Student: The target is large ribosomal subunit protein bL27: MAHKKAGGSKARQKSRVAGKRLGVKVGSGQKITTGSIIIRQRGRNIAPGPGARLGRDFTIFAAREGKVAFKTKLGKKYVSVS

The starting binder is a nanobody: QVQLAESGGGLVQPGGSLRLSCSASGGISGIDLMGWYRQAPGKQRELVASINMDRSGTTNYADSVKGRFTISRDNVEKRVYLEMNNLKPEDTAVYYCNAFKNIVHYWGQGTQVTVSS

Co-folded model of the target and the binder:
């Protein structure tokens, strides 16, 4: 029988992909290629802008080659690849 | 509040070398990246080099400095260094240390690097 705990602190930490840490992986002005991971996040704290895509685990990755830019508009943070 | 202190700029002849240092203090937990940007008079600030402050230590360089500049870190003390070799007049700029945390850039006051014969 699988061991599951609803709402426990161990279960919350175990919901993350093993060995992958949250955080920004590339900085502003960095040149990256399609598929590169830009940010690993738990929710939609940062939205994908032009040239970026949001994955099922809220990871944002490059949808095209280009330079990363982090921007804020109307209080919303997003990342683009141009 | 992340505070950054840079040092190591100066005047050097073409082909010369300089080493920049930067230390971070105050609120240093959770810094994602540290690095160096530069700004020449009349130009926009541009990325020179960055290093991830996670376990990977992944580095990135602007094309114009690849093979000449090397970024390194002391992750325990939250310091970064930029070794600049084979300096050229076009490297003349104010160099700024940068820390990137919570989608916010924190900047040092800048250190002048001048490459002139």
């Amino acid at each position: 029988m699988a061991h599951k705990k609803a709402g426990g602190s161990k279960a919350r930490q175990k919901s993350r992909v093993a060995g992958k840490r949250l955080g920004v992986k590339v900085g502003s002005g960095q040149k990256i290629t399609t598929g590169s991971i830009i940010i690993r996040q738990r929710g939609r704290n940062i939205a994908p802008g032009p040239g970026a895509r949001l994955g099922r685990d809220f990871t944002i990755f490059a949808a095209r080659e280009g330079k990363v830019a982090f921007k804020t508009k109307l209080g919303k943070k997003y990342v683009s690849v141009s | 509040q992340v505070q950054l202190a840079e040092s190591g700029g100066g005047l050097v002849q073409p082909g010369g070398s300089l080493r920049l240092s930067c230390s971070a203090s105050g609120g240093i937990s959770g810094i994602d990246l540290m690095g160096w940007y530069r700004q020449a008079p009349g130009k926009q600030r541009e990325l020179v080099a960055s290093i991830n402050m996670d376990r990977s230590g992944t580095t990135n360089y602007a094309d114009s400095v690849k093979g000449r500049f090397t970024i390194s870190r002391d992750n325990v003390e939250k310091r970064v260094y930029l070794e600049m070799n084979n300096l050229k007049p076009e490297d003349t700029a104010v160099y700024y240390c940068n820390a990137f945390k919570n989608i916010v850039h924190y900047w040092g006051q800048g250190t002048q690097v001048t490459v002139s014969s």

How does it sit, numbering each chain sequentially rather than by an antibody scheme?

Tutor: All structures and binding effects here come from prediction, not from laboratory tests. In CDR1, binder Asp32 and Leu33 rest on the target loop around Val24. In CDR2, Asn52 hydrogen-bonds to target Lys25's backbone, Asp54 pairs with that lysine's charge, and Arg55 lies near the like-charged target Arg21. Framework Tyr37 and CDR3 His105 hydrogen-bond to target Ser28, while framework Leu47 and Asn60 meet target Gln30. In CDR3, Phe100 touches target Val24 and Phe70, and Ile103 touches target Ile46, Phe70 and Lys77.

Student: Is S50Q/F100Y better, worse or the same for binding?

Tutor: Predicted worse, so the start remains the current lead. Binder Ser50 in CDR2 only grazes target Gln30, whereas glutamine hydrogen-bonds to it and to Gly27's backbone. Tyr100 reaches the target's Ser28 backbone but leaves Phe70, and CDR1 loses contacts. The new hydrogen bonds may not repay that lost packing.

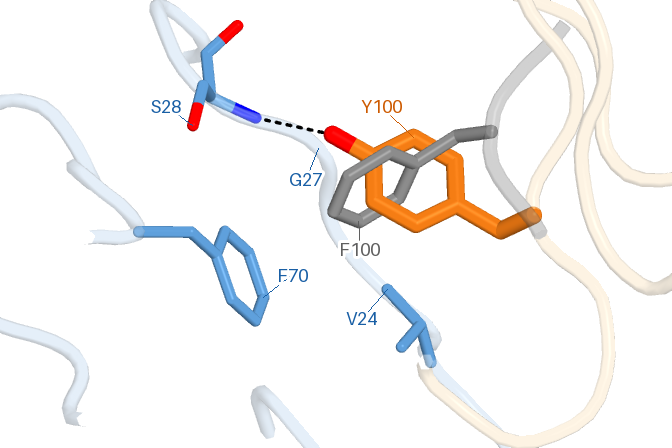
F100Y beside target Val24, Gly27, Ser28 and Phe70, with the old side chain gray, the new one orange and target residues blue. Here and below, any dashes link polar atoms that lie close in one sampled model; the discussion ignores those that don't recur across predictions.

Student: Rank N52S against the current lead.

Tutor: The lead is predicted to bind far more strongly. The variant has no reliable pose; serine may be too short to reach target Lys25's backbone as asparagine does.

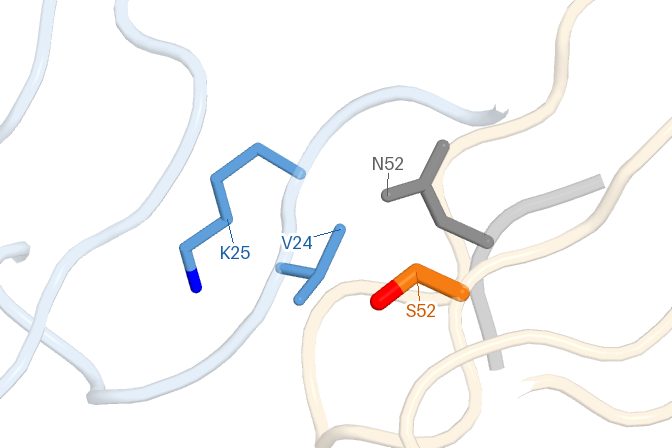
N52S beside target Val24 and Lys25.

Student: Does H105F weaken or strengthen the association?

Tutor: It greatly weakens the modelled association, leaving the pose uncertain. Phenylalanine cannot make histidine's hydrogen bond to target Ser28, and its larger ring may fit poorly.

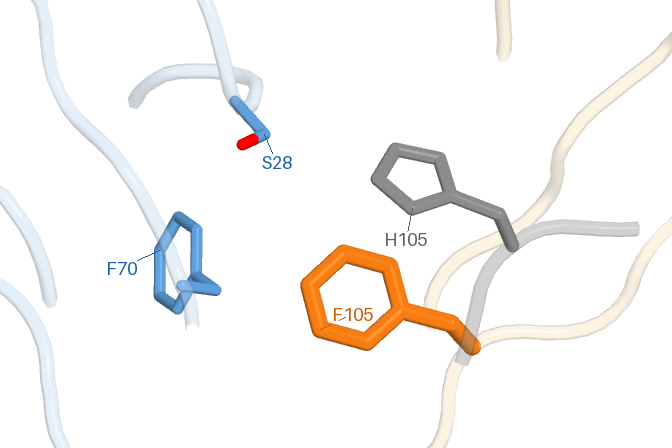
H105F beside target Ser28 and Phe70.

Student: Is binding gained or reduced with N52K/H105Y?

Tutor: Sharply reduced in the prediction, without a dependable pose. Lysine would put positive charge near target Lys25, and tyrosine, though able to hydrogen-bond, may be too large beside target Ser28. Either could be responsible.

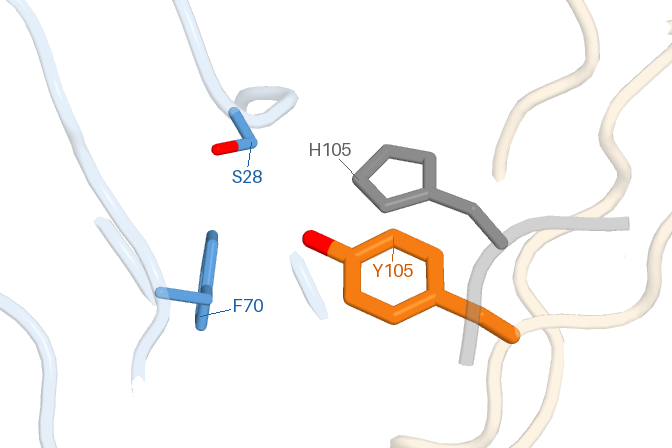
H105Y beside target Ser28 and Phe70.

Student: Describe how L33F/S50L binds compared with the lead.

Tutor: It is expected to bind more tightly and becomes the lead. Phe33 keeps leucine's contacts with target Val24, Val26 and Gly27, while Leu50 now lies against Gly27. Glycine leaves its backbone exposed, so nonpolar cover there may outweigh the loss of binder Asp32's packing and Asn52's hydrogen bond.

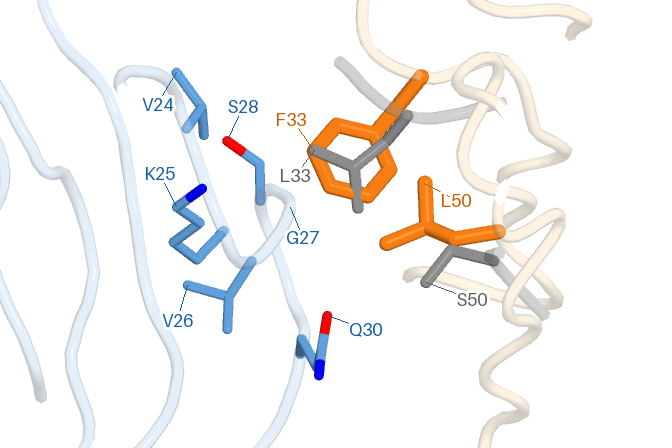
L33F/S50L beside the target stretch from Val24 to Ser28, and Gln30.

Student: Does L50S help or hurt?

Tutor: It hurts predicted binding badly. With the leucine gone from target Gly27, no convincing pose emerges. Phe33 alone therefore does not deliver the previous gain, and seems to depend on Leu50.

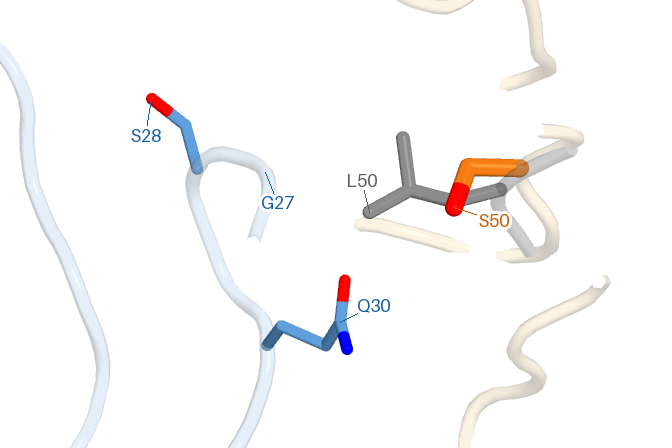
L50S beside target Gly27, Ser28 and Gln30.

Student: Is L50P/F100S better, worse or the same?

Tutor: Far worse by prediction, with no trustworthy pose. Proline replaces the leucine on target Gly27 and may distort the binder's backbone, while serine removes the ring against target Phe70. Their effects cannot be separated.

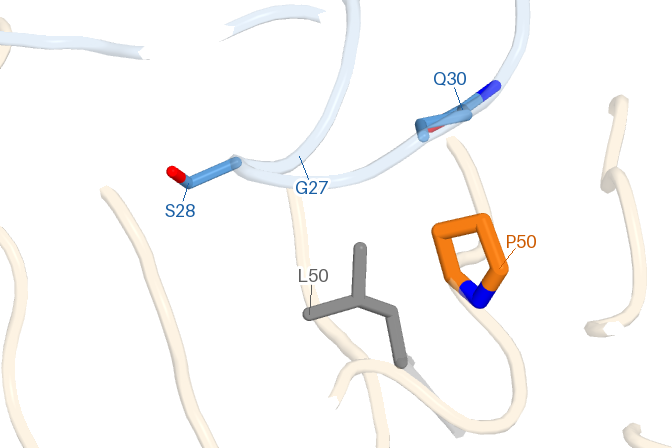
L50P beside target Gly27, Ser28 and Gln30.

Student: Which binds more strongly, F100S/I103V or the lead?

Tutor: The lead, according to the prediction. Val103 keeps isoleucine's target partners, but Ser100 loses target Phe70 and finds no lasting replacement. Binder His105's hydrogen bond also goes. The missing ring is a plausible cause, though valine's smaller surface could contribute.

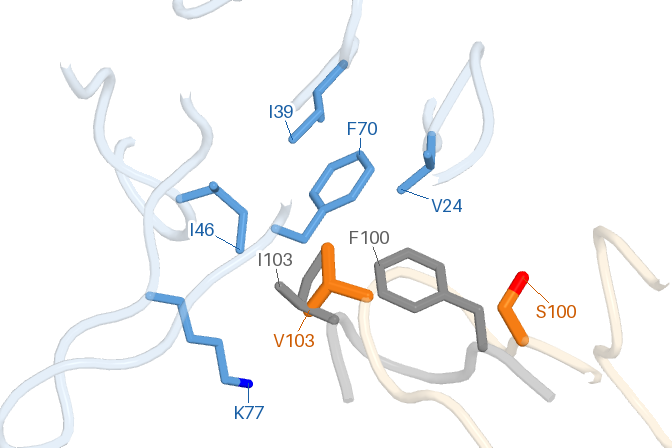
F100S/I103V beside target Val24, Ile39, Ile46, Phe70 and Lys77.

Student: Does L50S/N102G weaken or strengthen binding?

Tutor: It greatly weakens computed binding, and the pose is unresolved. In the lead, CDR3 Asn102 makes a backbone hydrogen bond with target Lys77, and glycine might loosen that loop. But L50S alone does similar damage, so this says little about glycine.

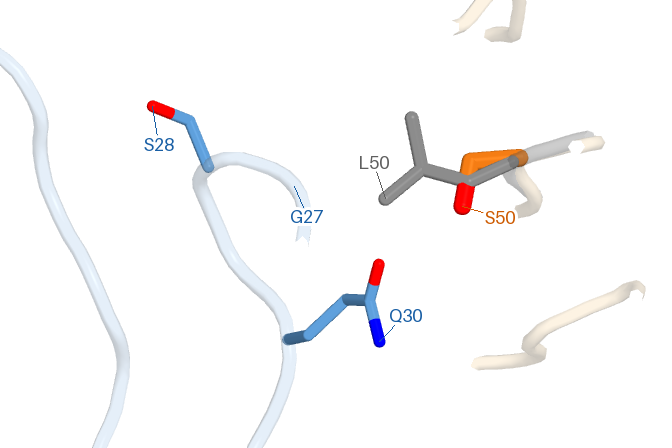
L50S beside target Gly27, Ser28 and Gln30.

Student: Is binding gained or reduced with I103W?

Tutor: Gained, in the model, and this becomes the lead. Tryptophan keeps target Ile46, Phe70 and Lys77, extends to Val24, Ile39 and Lys71, and hydrogen-bonds to the backbones of Lys71 and Tyr78. Its broad ring seems to fill a largely nonpolar site that isoleucine only partly occupies. That apparently outweighs losing binder His105's hydrogen bond and a salt bridge between framework Asp63 and target Lys31.

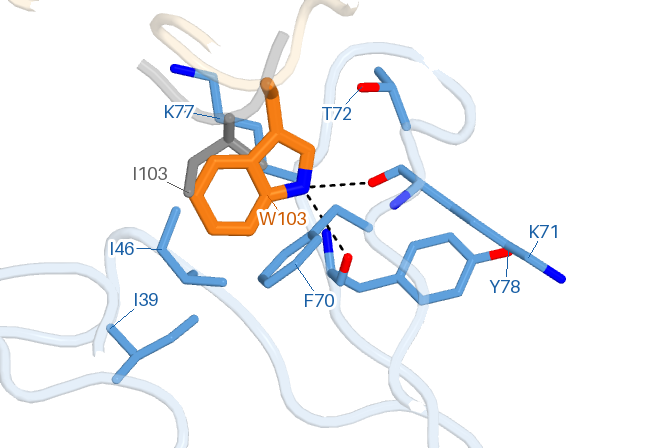
I103W among target Ile39, Ile46, Phe70, Lys71, Thr72, Lys77 and Tyr78.

Student: How does L50S bind compared with this lead?

Tutor: It is predicted to bind far more weakly. Ser50 loses target Gly27 and holds nothing else steadily, although binder Asp63 regains its salt bridge. Trp103 apparently cannot substitute for the leucine's packing.

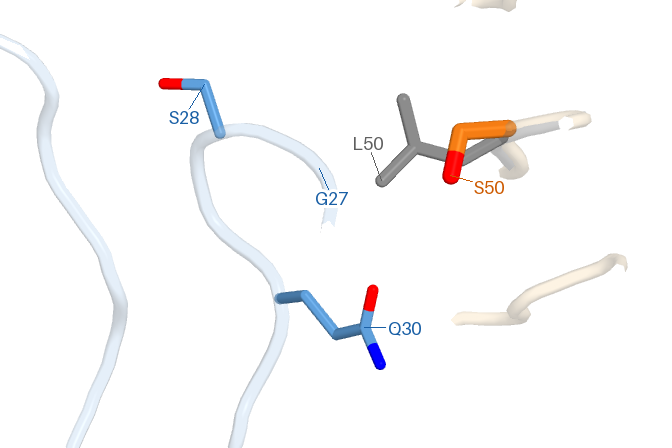
L50S beside target Gly27, Ser28 and Gln30.

Student: Does F33L/N52S help or hurt?

Tutor: It hurts modelled binding. Leu33 covers the same target loop except Lys25, and Ser52 loses asparagine's faint touch on Val24 and Lys25. Binder Asp32 and Phe100 regain target Val24, and the Asp63 salt bridge returns. Thinner contact around target Lys25 may matter, but neither edit is isolated.

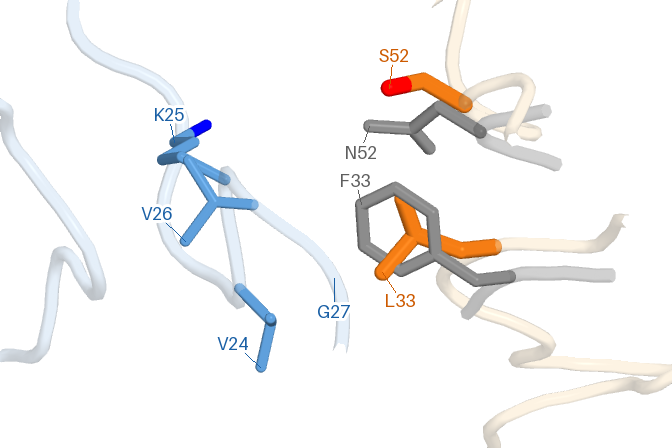
F33L/N52S beside target Val24, Lys25, Val26 and Gly27.

Student: Is S56T/F100Y better, worse or the same?

Tutor: Predicted much worse. CDR2 position 56 has no stable target contact either way. Tyr100 keeps target Phe70 and adds Val24, but Trp103 trades its hold on target Lys71 for a hydrogen bond to Thr72, and binder Asn102 releases target Lys77. The added hydroxyl may unsettle CDR3.

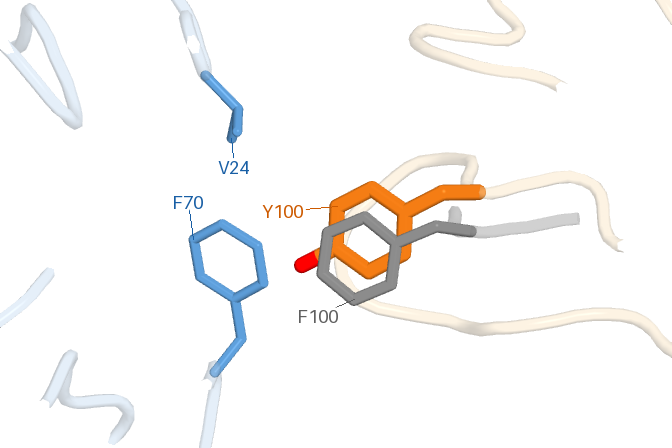
F100Y beside target Val24 and Phe70.

Student: Rank R55K/F100Y against the lead.

Tutor: The lead is far stronger in the prediction. Lys55 stays positive but only brushes target Arg21. Tyr100 again touches target Val24 and Phe70, while Asn102 loses its bond and Trp103 loses target Lys71 packing and the Tyr78 backbone bond. The recurring disturbance suggests tyrosine is responsible, without proving it.

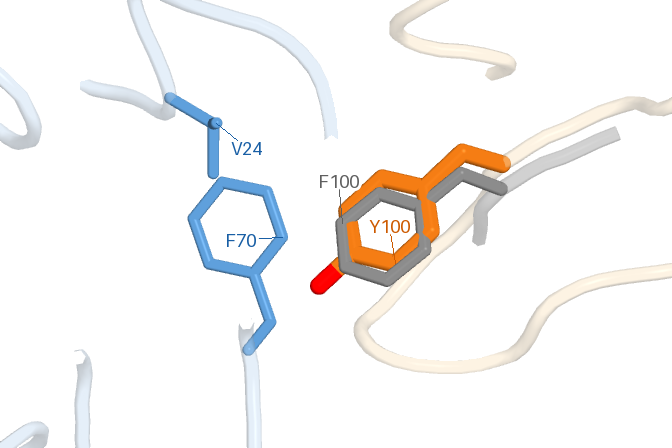
F100Y beside target Val24 and Phe70.

Student: Does F33V/M53S weaken or strengthen the association?

Tutor: It strengthens the predicted association, giving a new lead. Val33 touches only target Gly27, and CDR2 position 53 has no persistent contact before or after. Binder Asp32 regains target Val24, Leu50 adds Gln30, and Asn52 recovers its bond to Lys25's backbone, though CDR3 sheds some contacts. A smaller residue 33 may let its neighbours settle closer, but Ser53 could share the credit.

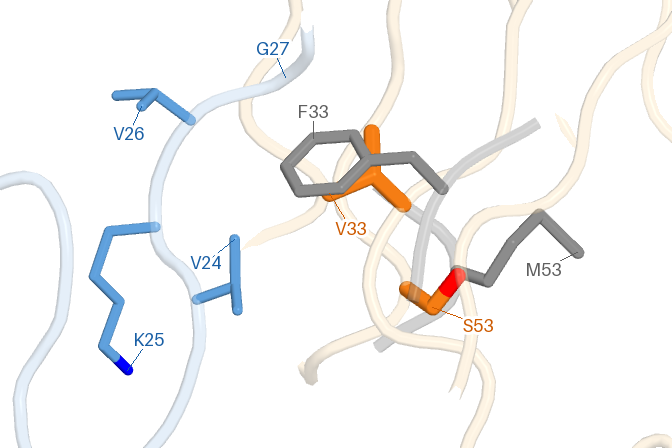
F33V/M53S, shown with target Val24, Lys25, Val26 and Gly27.

Student: Is binding gained or reduced with L50S/W103F?

Tutor: Heavily reduced, by prediction. Ser50 only skims target Gly27 and Gln30, where leucine packs. Phe103 retains target Ile46, Phe70 and Lys77 and touches Lys71, but gives up Ile39, Tyr78 and Val79. Lacking a ring NH, it also loses tryptophan's hydrogen bonds to target Thr72 and Lys71's backbone. Both edits probably cost something.

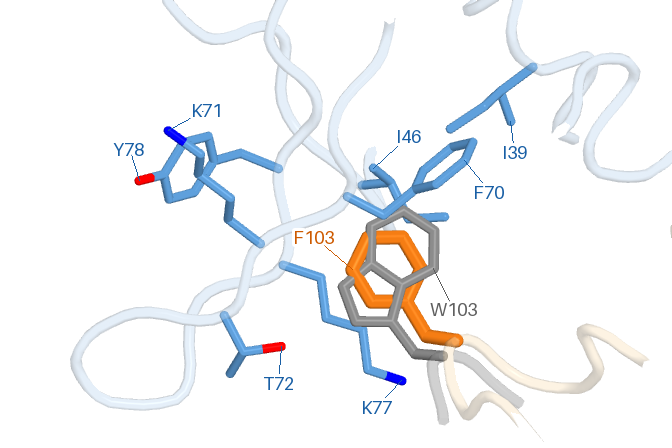
W103F among target Ile39, Ile46, Phe70, Lys71, Thr72, Lys77 and Tyr78.

Student: How does N52S bind compared with this lead?

Tutor: It is expected to bind much more weakly. Serine loses the bond to target Lys25's backbone and makes no lasting contact, while binder Arg55 moves against target Arg21. Asparagine's reach again seems important.

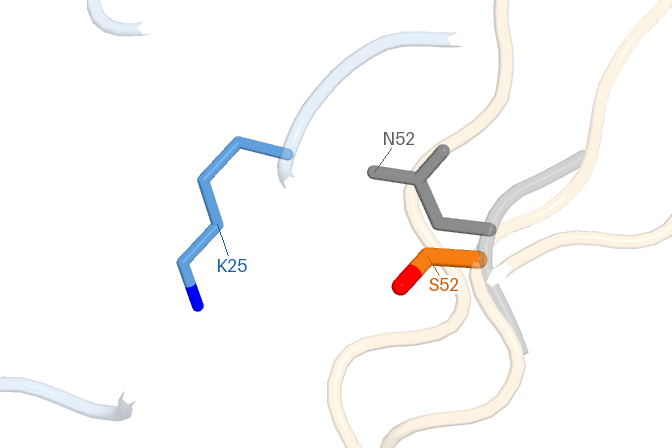
N52S beside target Lys25.

Student: Does D32N/F100L help or hurt?

Tutor: It hurts greatly in the model. Asn32 keeps target Val24 and adds Gly23, but removes a negative charge facing a basic protein. Leu100 keeps Val24 but loses Phe70. Binder Trp103's hydrogen bonds and Leu47's contact with target Gly29 also go. Phenylalanine may brace CDR3, though either edit could be the cause.

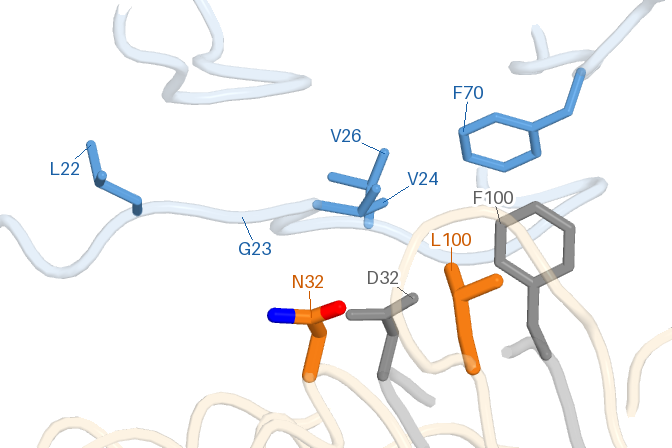
D32N/F100L beside target Leu22, Gly23, Val24, Val26 and Phe70.

Student: Which design comes out best overall?

Tutor: The lead from the F33V/M53S round, carrying L33V/S50L/M53S/I103W relative to the start. It is predicted to bind far better than the start, with a confidently modelled interface.

Its sequence is: QVQLAESGGGLVQPGGSLRLSCSASGGISGIDVMGWYRQAPGKQRELVALINSDRSGTTNYADSVKGRFTISRDNVEKRVYLEMNNLKPEDTAVYYCNAFKNWVHYWGQGTQVTVSS

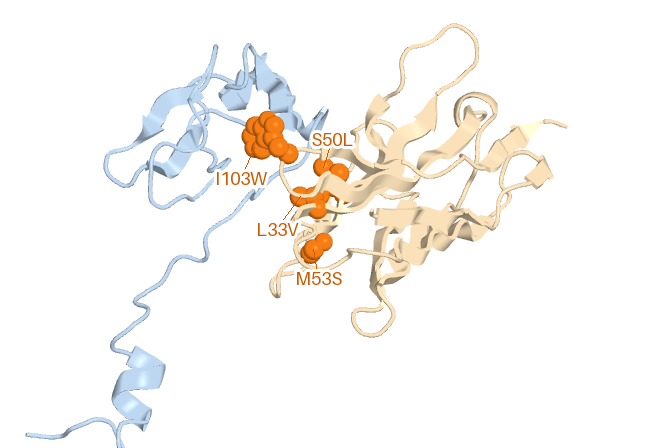
The whole final complex, with the target pale blue, the binder pale orange and side chains that differ from the start as orange spheres.

Student: So what does this target want from a binder?

Tutor: The predictions favor tryptophan at binder position 103, filling the site around target Ile39, Ile46 and Phe70 while hydrogen-bonding at its edge. They favor nonpolar leucine at 50 over target Gly27 and Gln30, and asparagine at 52 reaching target Lys25's backbone. Phenylalanine at 100 appears to suit target Val24 and Phe70, although it is never changed alone, and compact valine suffices at 33 alongside Ser53. In support, binder Asp32 meets target Val24, Tyr37 bonds to Ser28, Leu47 and Asn60 lie against Gln30, and Asp63 pairs with Lys31.

They disfavor serine at 50 or 52 and phenylalanine at 105. Every variant with tyrosine, serine or leucine at 100 also fares worse, so avoid trading well-fitted nonpolar packing merely for extra polar contacts.